# Side-chain swaps in a minibinder against a Vibrio DUF3293 protein

The target was a DUF3293 domain-containing protein from Vibrio, or possibly one domain of it.

Target sequence: MEISDELWRAYSDPYFRFEREVDYQRFAIVTAWNPASVWLSKLDNDKRNQHLAKEISHTCYCHVQVGNKDFSWIESSFAIPISPKQAIFIGRKYGQNTIYYIEGDQLFLLSCLAKQNRLSLGNWRRRCR

Its site comprised a helix bearing E6, L7, A10 and Y11, a loop spanning W33 to S41 with K42 just beyond, and a loop and strand running from N68 to E75.

The starting binder had 82 residues: SEELADKHNLTDSQRQALRRLIDALQAARTPEEVAAAYRRFGREAPSPRAQRVLNDVLRRARSGEIGLTERQIEAMANFMRY

This is the structural model for those sequences.
């Protein structure tokens, strides 16, 4: 299964709004909202995120809103200091096409699908609002 | 409906899904039927832009541009809020 060009382009231009400053050297941004960009109601999405939050409840994490530049679409997400392999596993479990990964200053878009794709998106702090 | 699809640059399949959504909303007699119409749209037209499209449908319903009853509009607003 492949990610459509339209979806890949949308995922390639993310913006972030963190609930607090994070000092993690390496971390993932993952969500259970809108699996494979299939729109779900806020109630259904929040139920899915409740399950994800329970799974990571023994780990440090920070809430983060991920969206486009004007936040005309938003997904409630988690910033979690875990490995890329663990992040991809979680992304696949919750039906996501991609996850974001930060290492130092660099932001990466990582595919959760069998065909592995990785795209560097530059400095993640330039995308914070 | 065609103006909404053009505004959001929808594909032909997304247009068809949007048309089916509006038809189902106009025929809906219960909040459960409204919810089913929205869930079908989400499955048929996966898109990061879906929320913007659905917000615009609700806005146009409230303005009277899309002919829906007050009960239908209330169910739409409630489902999208939660």
């Amino acid at each position: 299964m492949e990610i459509s060009d339209e979806l890949w382009r949308a995922y390639s231009d993310p913006y972030f709004r963190f609930e607090r400053e994070v000092d993690y050297q390496r971390f993932a941004i993952v969500t259970a909202w809108n699996p494979a960009s299939v729109w779900l109601s806020k109630l259904d999405n929040d139920k899915r995120n409740q399950h994800l939050a329970k799974e990571i409840s023994h780990t440090c994490y920070c809430h983060v809103q991920v969206g486009n530049k004007d936040f005309s679409w938003i997904e409630s997400s988690f910033a979690i200091p875990i490995s890329p392999k663990q992040a991809i596993f979680i992304g696949r479990k919750y039906g996501q096409n991609t996850i974001y990964y930060i290492e130092g200053d660099q932001l990466f878009l990582l595919s959760c699908l069998a065909k592995q794709n990785r795209l560097s998106l530059g400095n993640w702090r330039r995308r914070c609002r | 409906s065609e103006e909404l699809a053009d505004k959001h640059n929808l594909t032909d399949s997304q247009r068809q899904a949007l048309r089916r959504l509006i038809d189902a909303l106009q025929a809906a007699r219960t909040p459960e039927e409204v919810a089913a119409a929205y869930r079908r749209f989400g499955r048929e037209a996966p898109s990061p832009r879906a929320q913007r499209v659905l917000n615009d449908v609700l806005r146009r319903a409230r303005s009277g541009e899309i002919g829906l009853t007050e009960r239908q509009i209330e169910a739409m607003a409630n489902f999208m809020r939660y």

The binder's Y38, A50, Q51, L54 and F79 gathered around target W39. At the start of binder helix 4, S47 hydrogen-bonded to target S37, and P48 lay against target L7, A10 and W73.

Nothing here was measured; every structure and outcome was a prediction. Each variant was made from, and compared with, the best design so far, called the incumbent.

## 1. F79→W

F79→W was predicted to render the binder far less potent than the starting design. In helix 5, the phenylalanine had rested against target W39 and S41. The variant could not be placed reliably, so its contacts offered no explanation, and the start remained the incumbent.

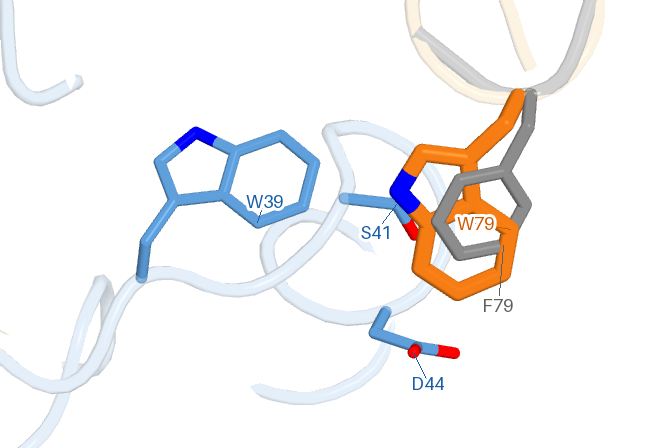
F79→W laid onto the earlier pose, with the old side chain gray, the new one orange, and target W39, S41 and D44 blue. Each close-up shows one of several predicted models, with close polar atoms joined by dashes; the description keeps to bonds found in a majority of the models.

## 2. Y38→M

The binder carrying Y38→M roughly matched the incumbent in modelled binding. Both side chains reached from helix 3 to target W39, suggesting that this contact did not require a ring. Binder Q14 gained a hydrogen bond to target E6, but the swap was not kept.

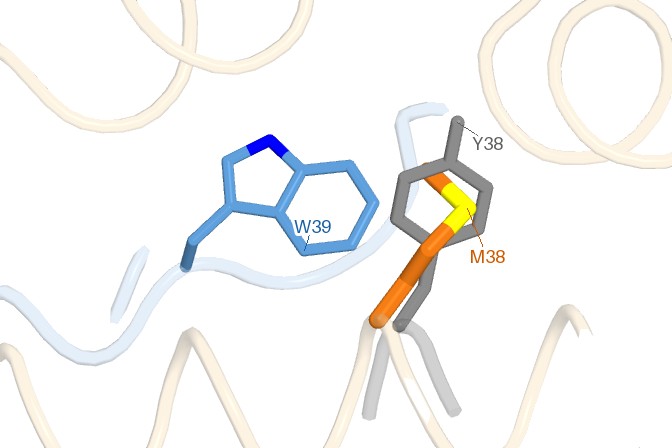
Y38→M beside target W39.

## 3. R49→I, F79→W and R81→G

The form combining R49→I, F79→W and R81→G was predicted to perform better, and became the incumbent. I49 traded a salt bridge with target E6 for packing against it. W79 lay along target W39, L40 and S41 and made a backbone hydrogen bond with K42, which binder position 81 only grazed before and after.

Elsewhere, binder Q14 and N55 gained hydrogen bonds to target E6 and S72 respectively, and binder P48 reached target Y11. Binder R39 and Y82 lost their links to target D44 and L43. No single swap could be credited, although W79's failure alone suggested that its effect depended on its companions.

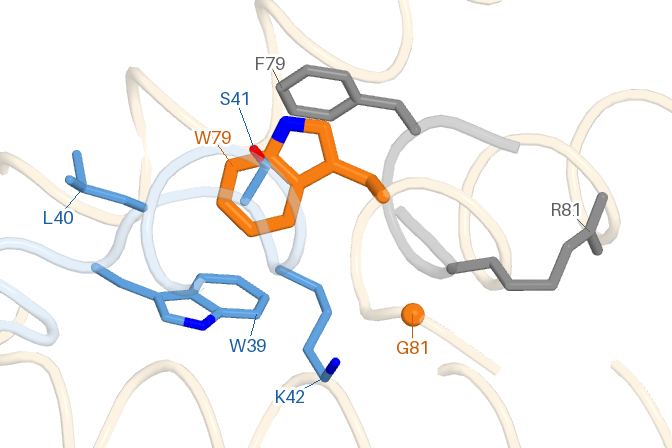
F79→W and R81→G with target W39, L40, S41 and K42.

## 4. S47→G

For S47→G, predicted binding was lower. Serine had nestled against target N34, S37 and W39, hydrogen-bonding to the S37 backbone through both its hydroxyl and its main chain. Glycine kept only the main-chain bond, and binder A50 lost contact with target W39. Reduced packing and a more flexible helix start were plausible causes.

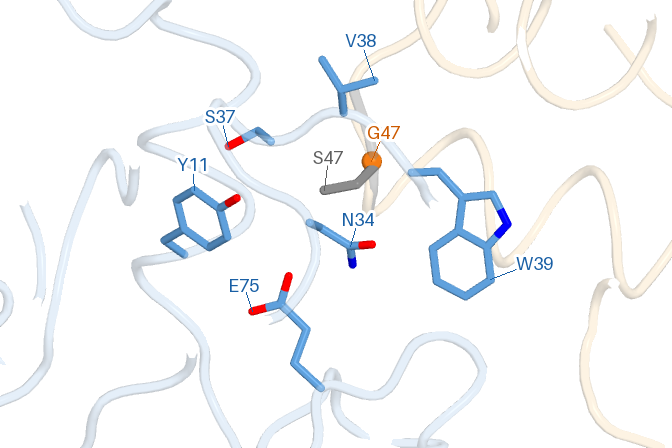
S47→G among target residues including N34, S37 and W39.

## 5. M80→D

M80→D was computed to make the binder far less potent. Either residue touched target W39, but binder W79 lost its backbone bond with target K42. Aspartate is short, charged and costly to strip of water, so it probably suited this aromatic surface poorly.

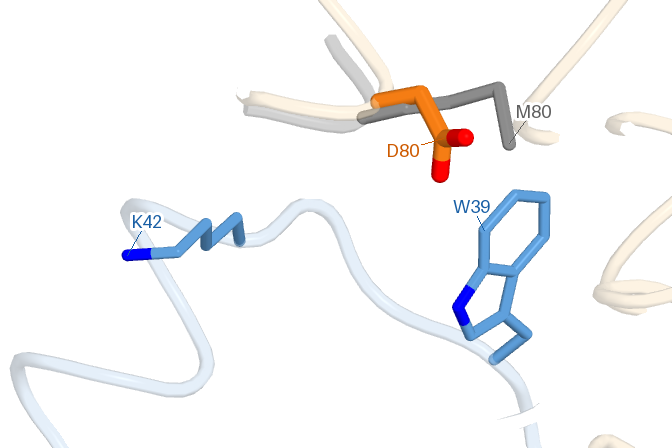
M80→D near target W39 and K42.

## 6. R52→A

The binder carrying R52→A underperformed the incumbent in predicted binding. Arginine had only brushed target N68, S72 and W73, whereas alanine settled against S72. These contacts did not explain the decline.

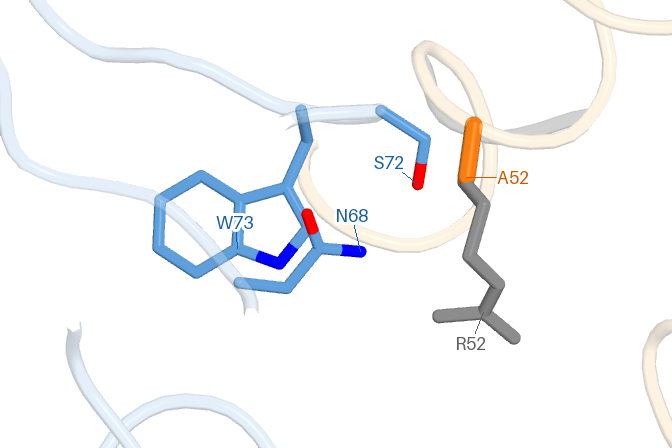
R52→A with target N68, S72 and W73.

## 7. L21→F, P46→L and S47→G

The form with L21→F, P46→L and S47→G performed far worse in the predictions, and its position on the target was uncertain. Binder L21 had made no consistent target contact, P46 had leaned on target L7, and S47 had fitted against the loop carrying target S37. The glycine, already unfavorable alone, probably contributed, but the three effects could not be separated.

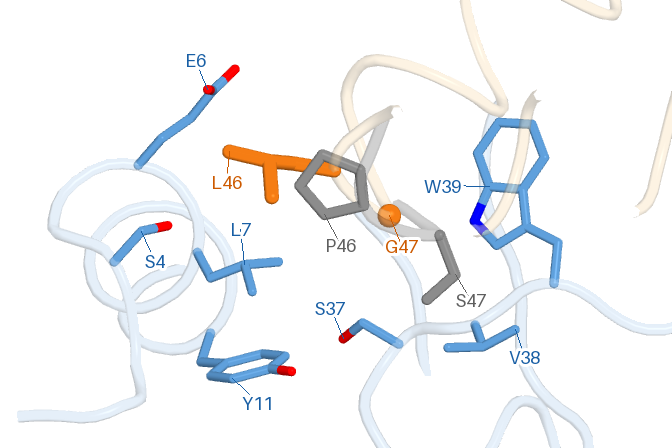
S47→G and P46→L near target residues including L7, S37 and W39.

## 8. A45→V

For A45→V, computed binding was higher, and this variant became the incumbent. Neither residue at this loop position kept a steady hold on the target, so contacts did not account for the gain. The branched valine may have restricted the loop leading into helix 4.

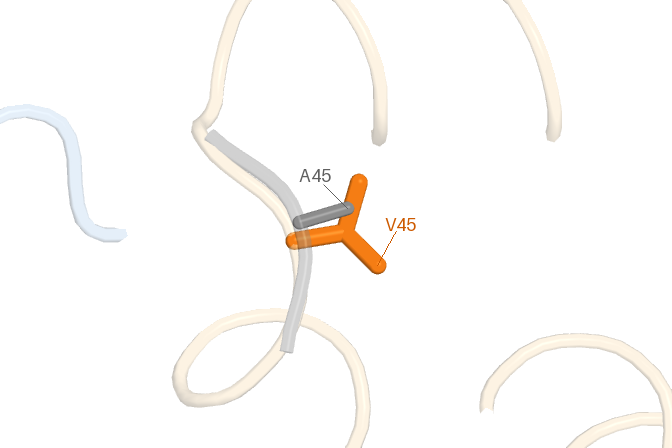
A45→V, with no target residue close enough to draw.

## 9. Y38→W and P46→N

Together, Y38→W and P46→N were predicted to leave the binder far less potent. Tryptophan scarcely reached target W39, against which tyrosine had packed. Asparagine preserved the contact with target L7 and added a hydrogen bond to E6. Poorer packing, the loss of proline's rigidity, or both may have outweighed that bond.

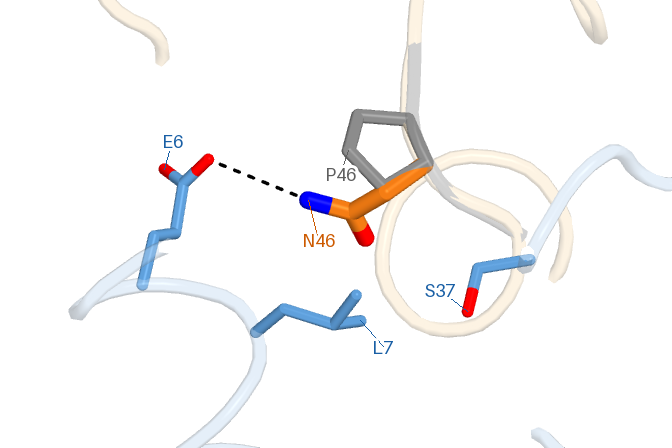
P46→N with target E6, L7 and S37.

## 10. R52→M

With R52→M, the binder fell short of the incumbent in modelled binding. Arginine had rested on target S72, while methionine touched both S72 and W73, so lost packing was no explanation. Since alanine had also fared worse, arginine's charge or polarity may have mattered.

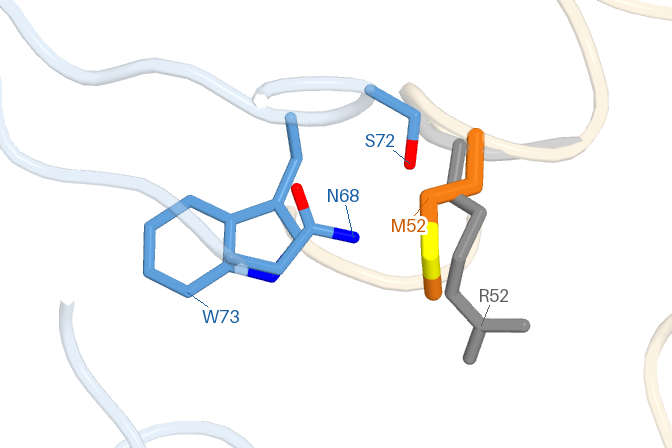
R52→M with target N68, S72 and W73.

## 11. S47→G

The S47→G form, now on a binder carrying V45, was predicted to perform far worse than the incumbent. Again the backbone bond with target S37 survived, while the hydroxyl's bond and the packing against target N34, S37 and W39 vanished. The backbone bond apparently could not compensate for a missing side chain.

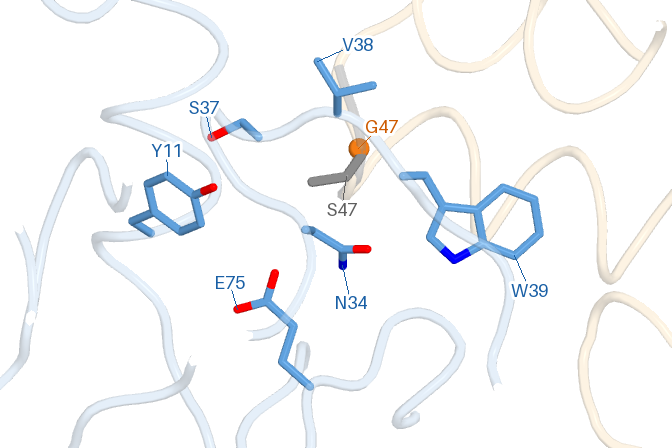
S47→G beside target residues including N34, S37 and W39.

## 12. P48→S and I49→L

For P48→S with I49→L, expected binding was far lower, and no dependable bound arrangement emerged. Proline had fitted against target L7, A10, Y11 and W73, and isoleucine against E6. A polar serine on that hydrophobic patch was a plausible cause, though neither swap was tested alone.

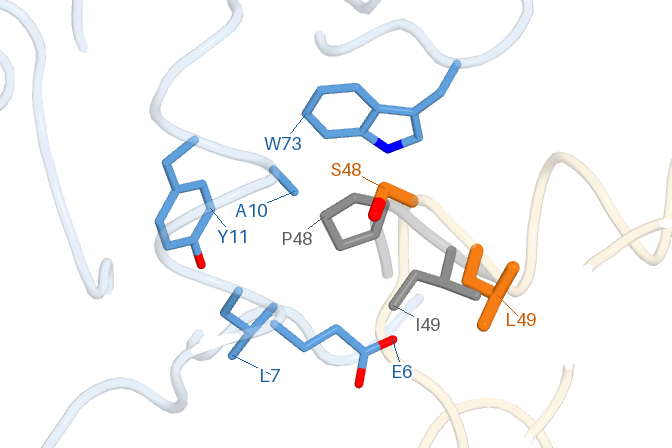
P48→S and I49→L with target E6, L7, A10, Y11 and W73.

## 13. S47→L

S47→L was predicted to render the binder far less potent. The variant found no convincing placement on the target. Serine had sat close against target N34, S37 and W39, a space probably too tight for leucine.

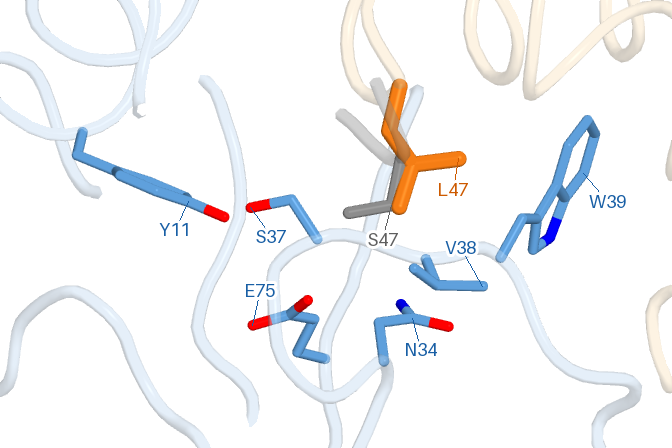
S47→L among target residues including N34, S37 and W39.

## 14. Y38→M

The binder carrying Y38→M outperformed the incumbent in computed binding and replaced it. Methionine, like tyrosine, lay against target W39, and binder G42 gained a backbone hydrogen bond with that residue. The flexible side chain may have let helix 3 settle closer. The same swap had been neutral in variant 2, so its value appeared to depend on the swaps adopted since.

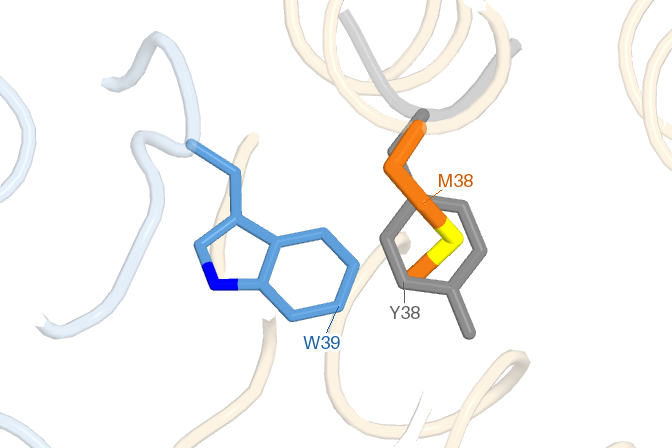
Y38→M next to target W39.

## 15. S47→A

The S47→A form was predicted to perform about on a par with the incumbent, and serine stayed. Alanine lacked the hydroxyl's hydrogen bond but retained the packing against target N34, S37 and W39 and the backbone bond with S37. Set beside glycine and leucine, it suggested that a small side chain mattered more than the hydroxyl.

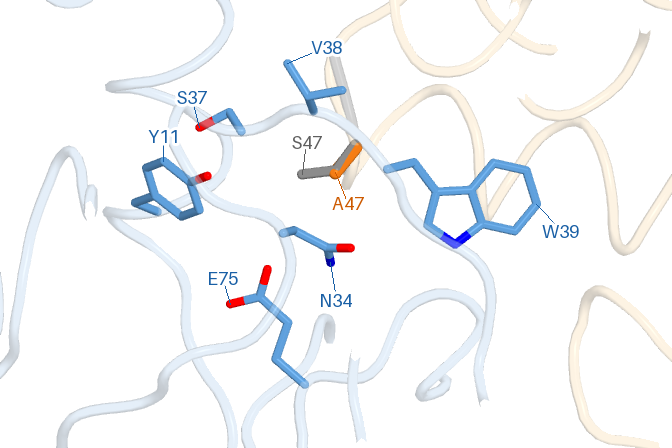
S47→A among target residues including N34, S37 and W39.

## 16. A50→G and L54→W

For A50→G with L54→W, predicted binding was higher, and both swaps were carried forward. Alanine and leucine, a helical turn apart, had both pressed on target W39; now glycine only skimmed it while tryptophan packed against it. Binder F41 also reached target W39, and binder M80 gained target W33 and I74, although binder S47 stopped packing against target S37. Glycine may have made room for the large ring, but neither swap was isolated.

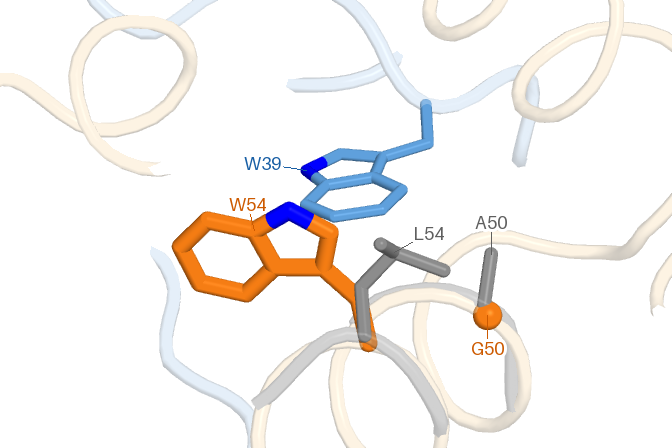
L54→W and A50→G around target W39.

## 17. Q14→H, P48→F and W79→I

Q14→H, P48→F and W79→I together were computed to make the binder far less potent. H14 lost the hydrogen bond to target E6. F48 touched target E6 but no longer Y11, and I79 gave up target W39 and L40 while keeping S41 and K42.

Binder G42 also lost its backbone bond, and P46 and I49 their target contacts, despite new packing by binder M38, S47 and R52. The pattern suggested a shifted interface, with no single swap identifiable as the cause.

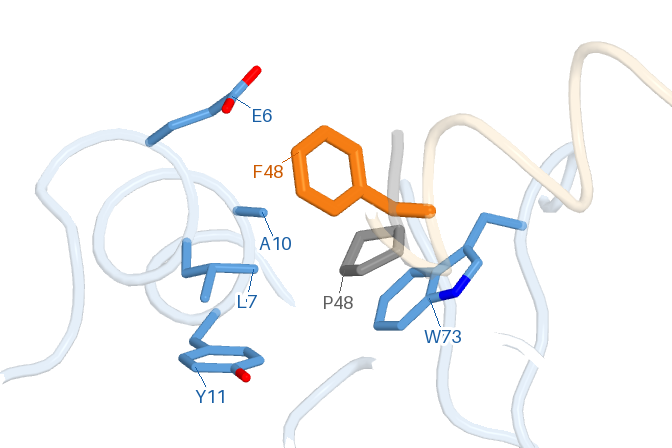
P48→F with target E6, L7, A10, Y11 and W73.

## What the target wanted from a binder

Variant 16 was the best overall, with a confidently modelled interface and far better predicted binding than the start. It carried Y38→M, A45→V, R49→I, A50→G, L54→W, F79→W and R81→G.

Final sequence: SEELADKHNLTDSQRQALRRLIDALQAARTPEEVAAAMRRFGREVPSPIGQRVWNDVLRRARSGEIGLTERQIEAMANWMGY

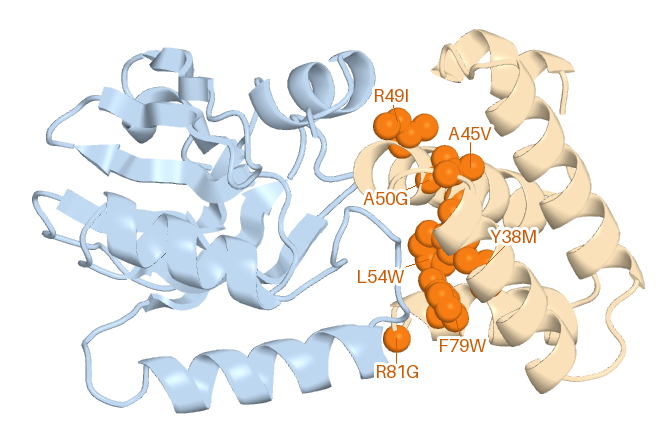
The final complex, with the target pale blue, the binder pale orange and side chains that differ from the start as orange spheres.

The predictions favored surrounding target W39 with nonpolar and aromatic side chains, supplied by binder M38, F41, W54, W79 and M80. Context mattered: M38 helped only in a later incumbent, W54 arrived with G50, and W79 was accepted only alongside I49 and G81. Backbone hydrogen bonds from binder G42, S47 and W79 held the same stretch of target, while binder Q14, Q51 and N55 bonded to target E6, I74 and S72 respectively.

Around helix 4, the favored binders had valine at 45, serine or alanine at 47, arginine at 52, and proline at 48 against target L7, A10, Y11 and W73. The predictions argued against glycine or bulky leucine at 47, alanine or methionine at 52, and charged aspartate at 80. Replacing binder P46 or P48 also looked risky, although those swaps were tried only in combinations.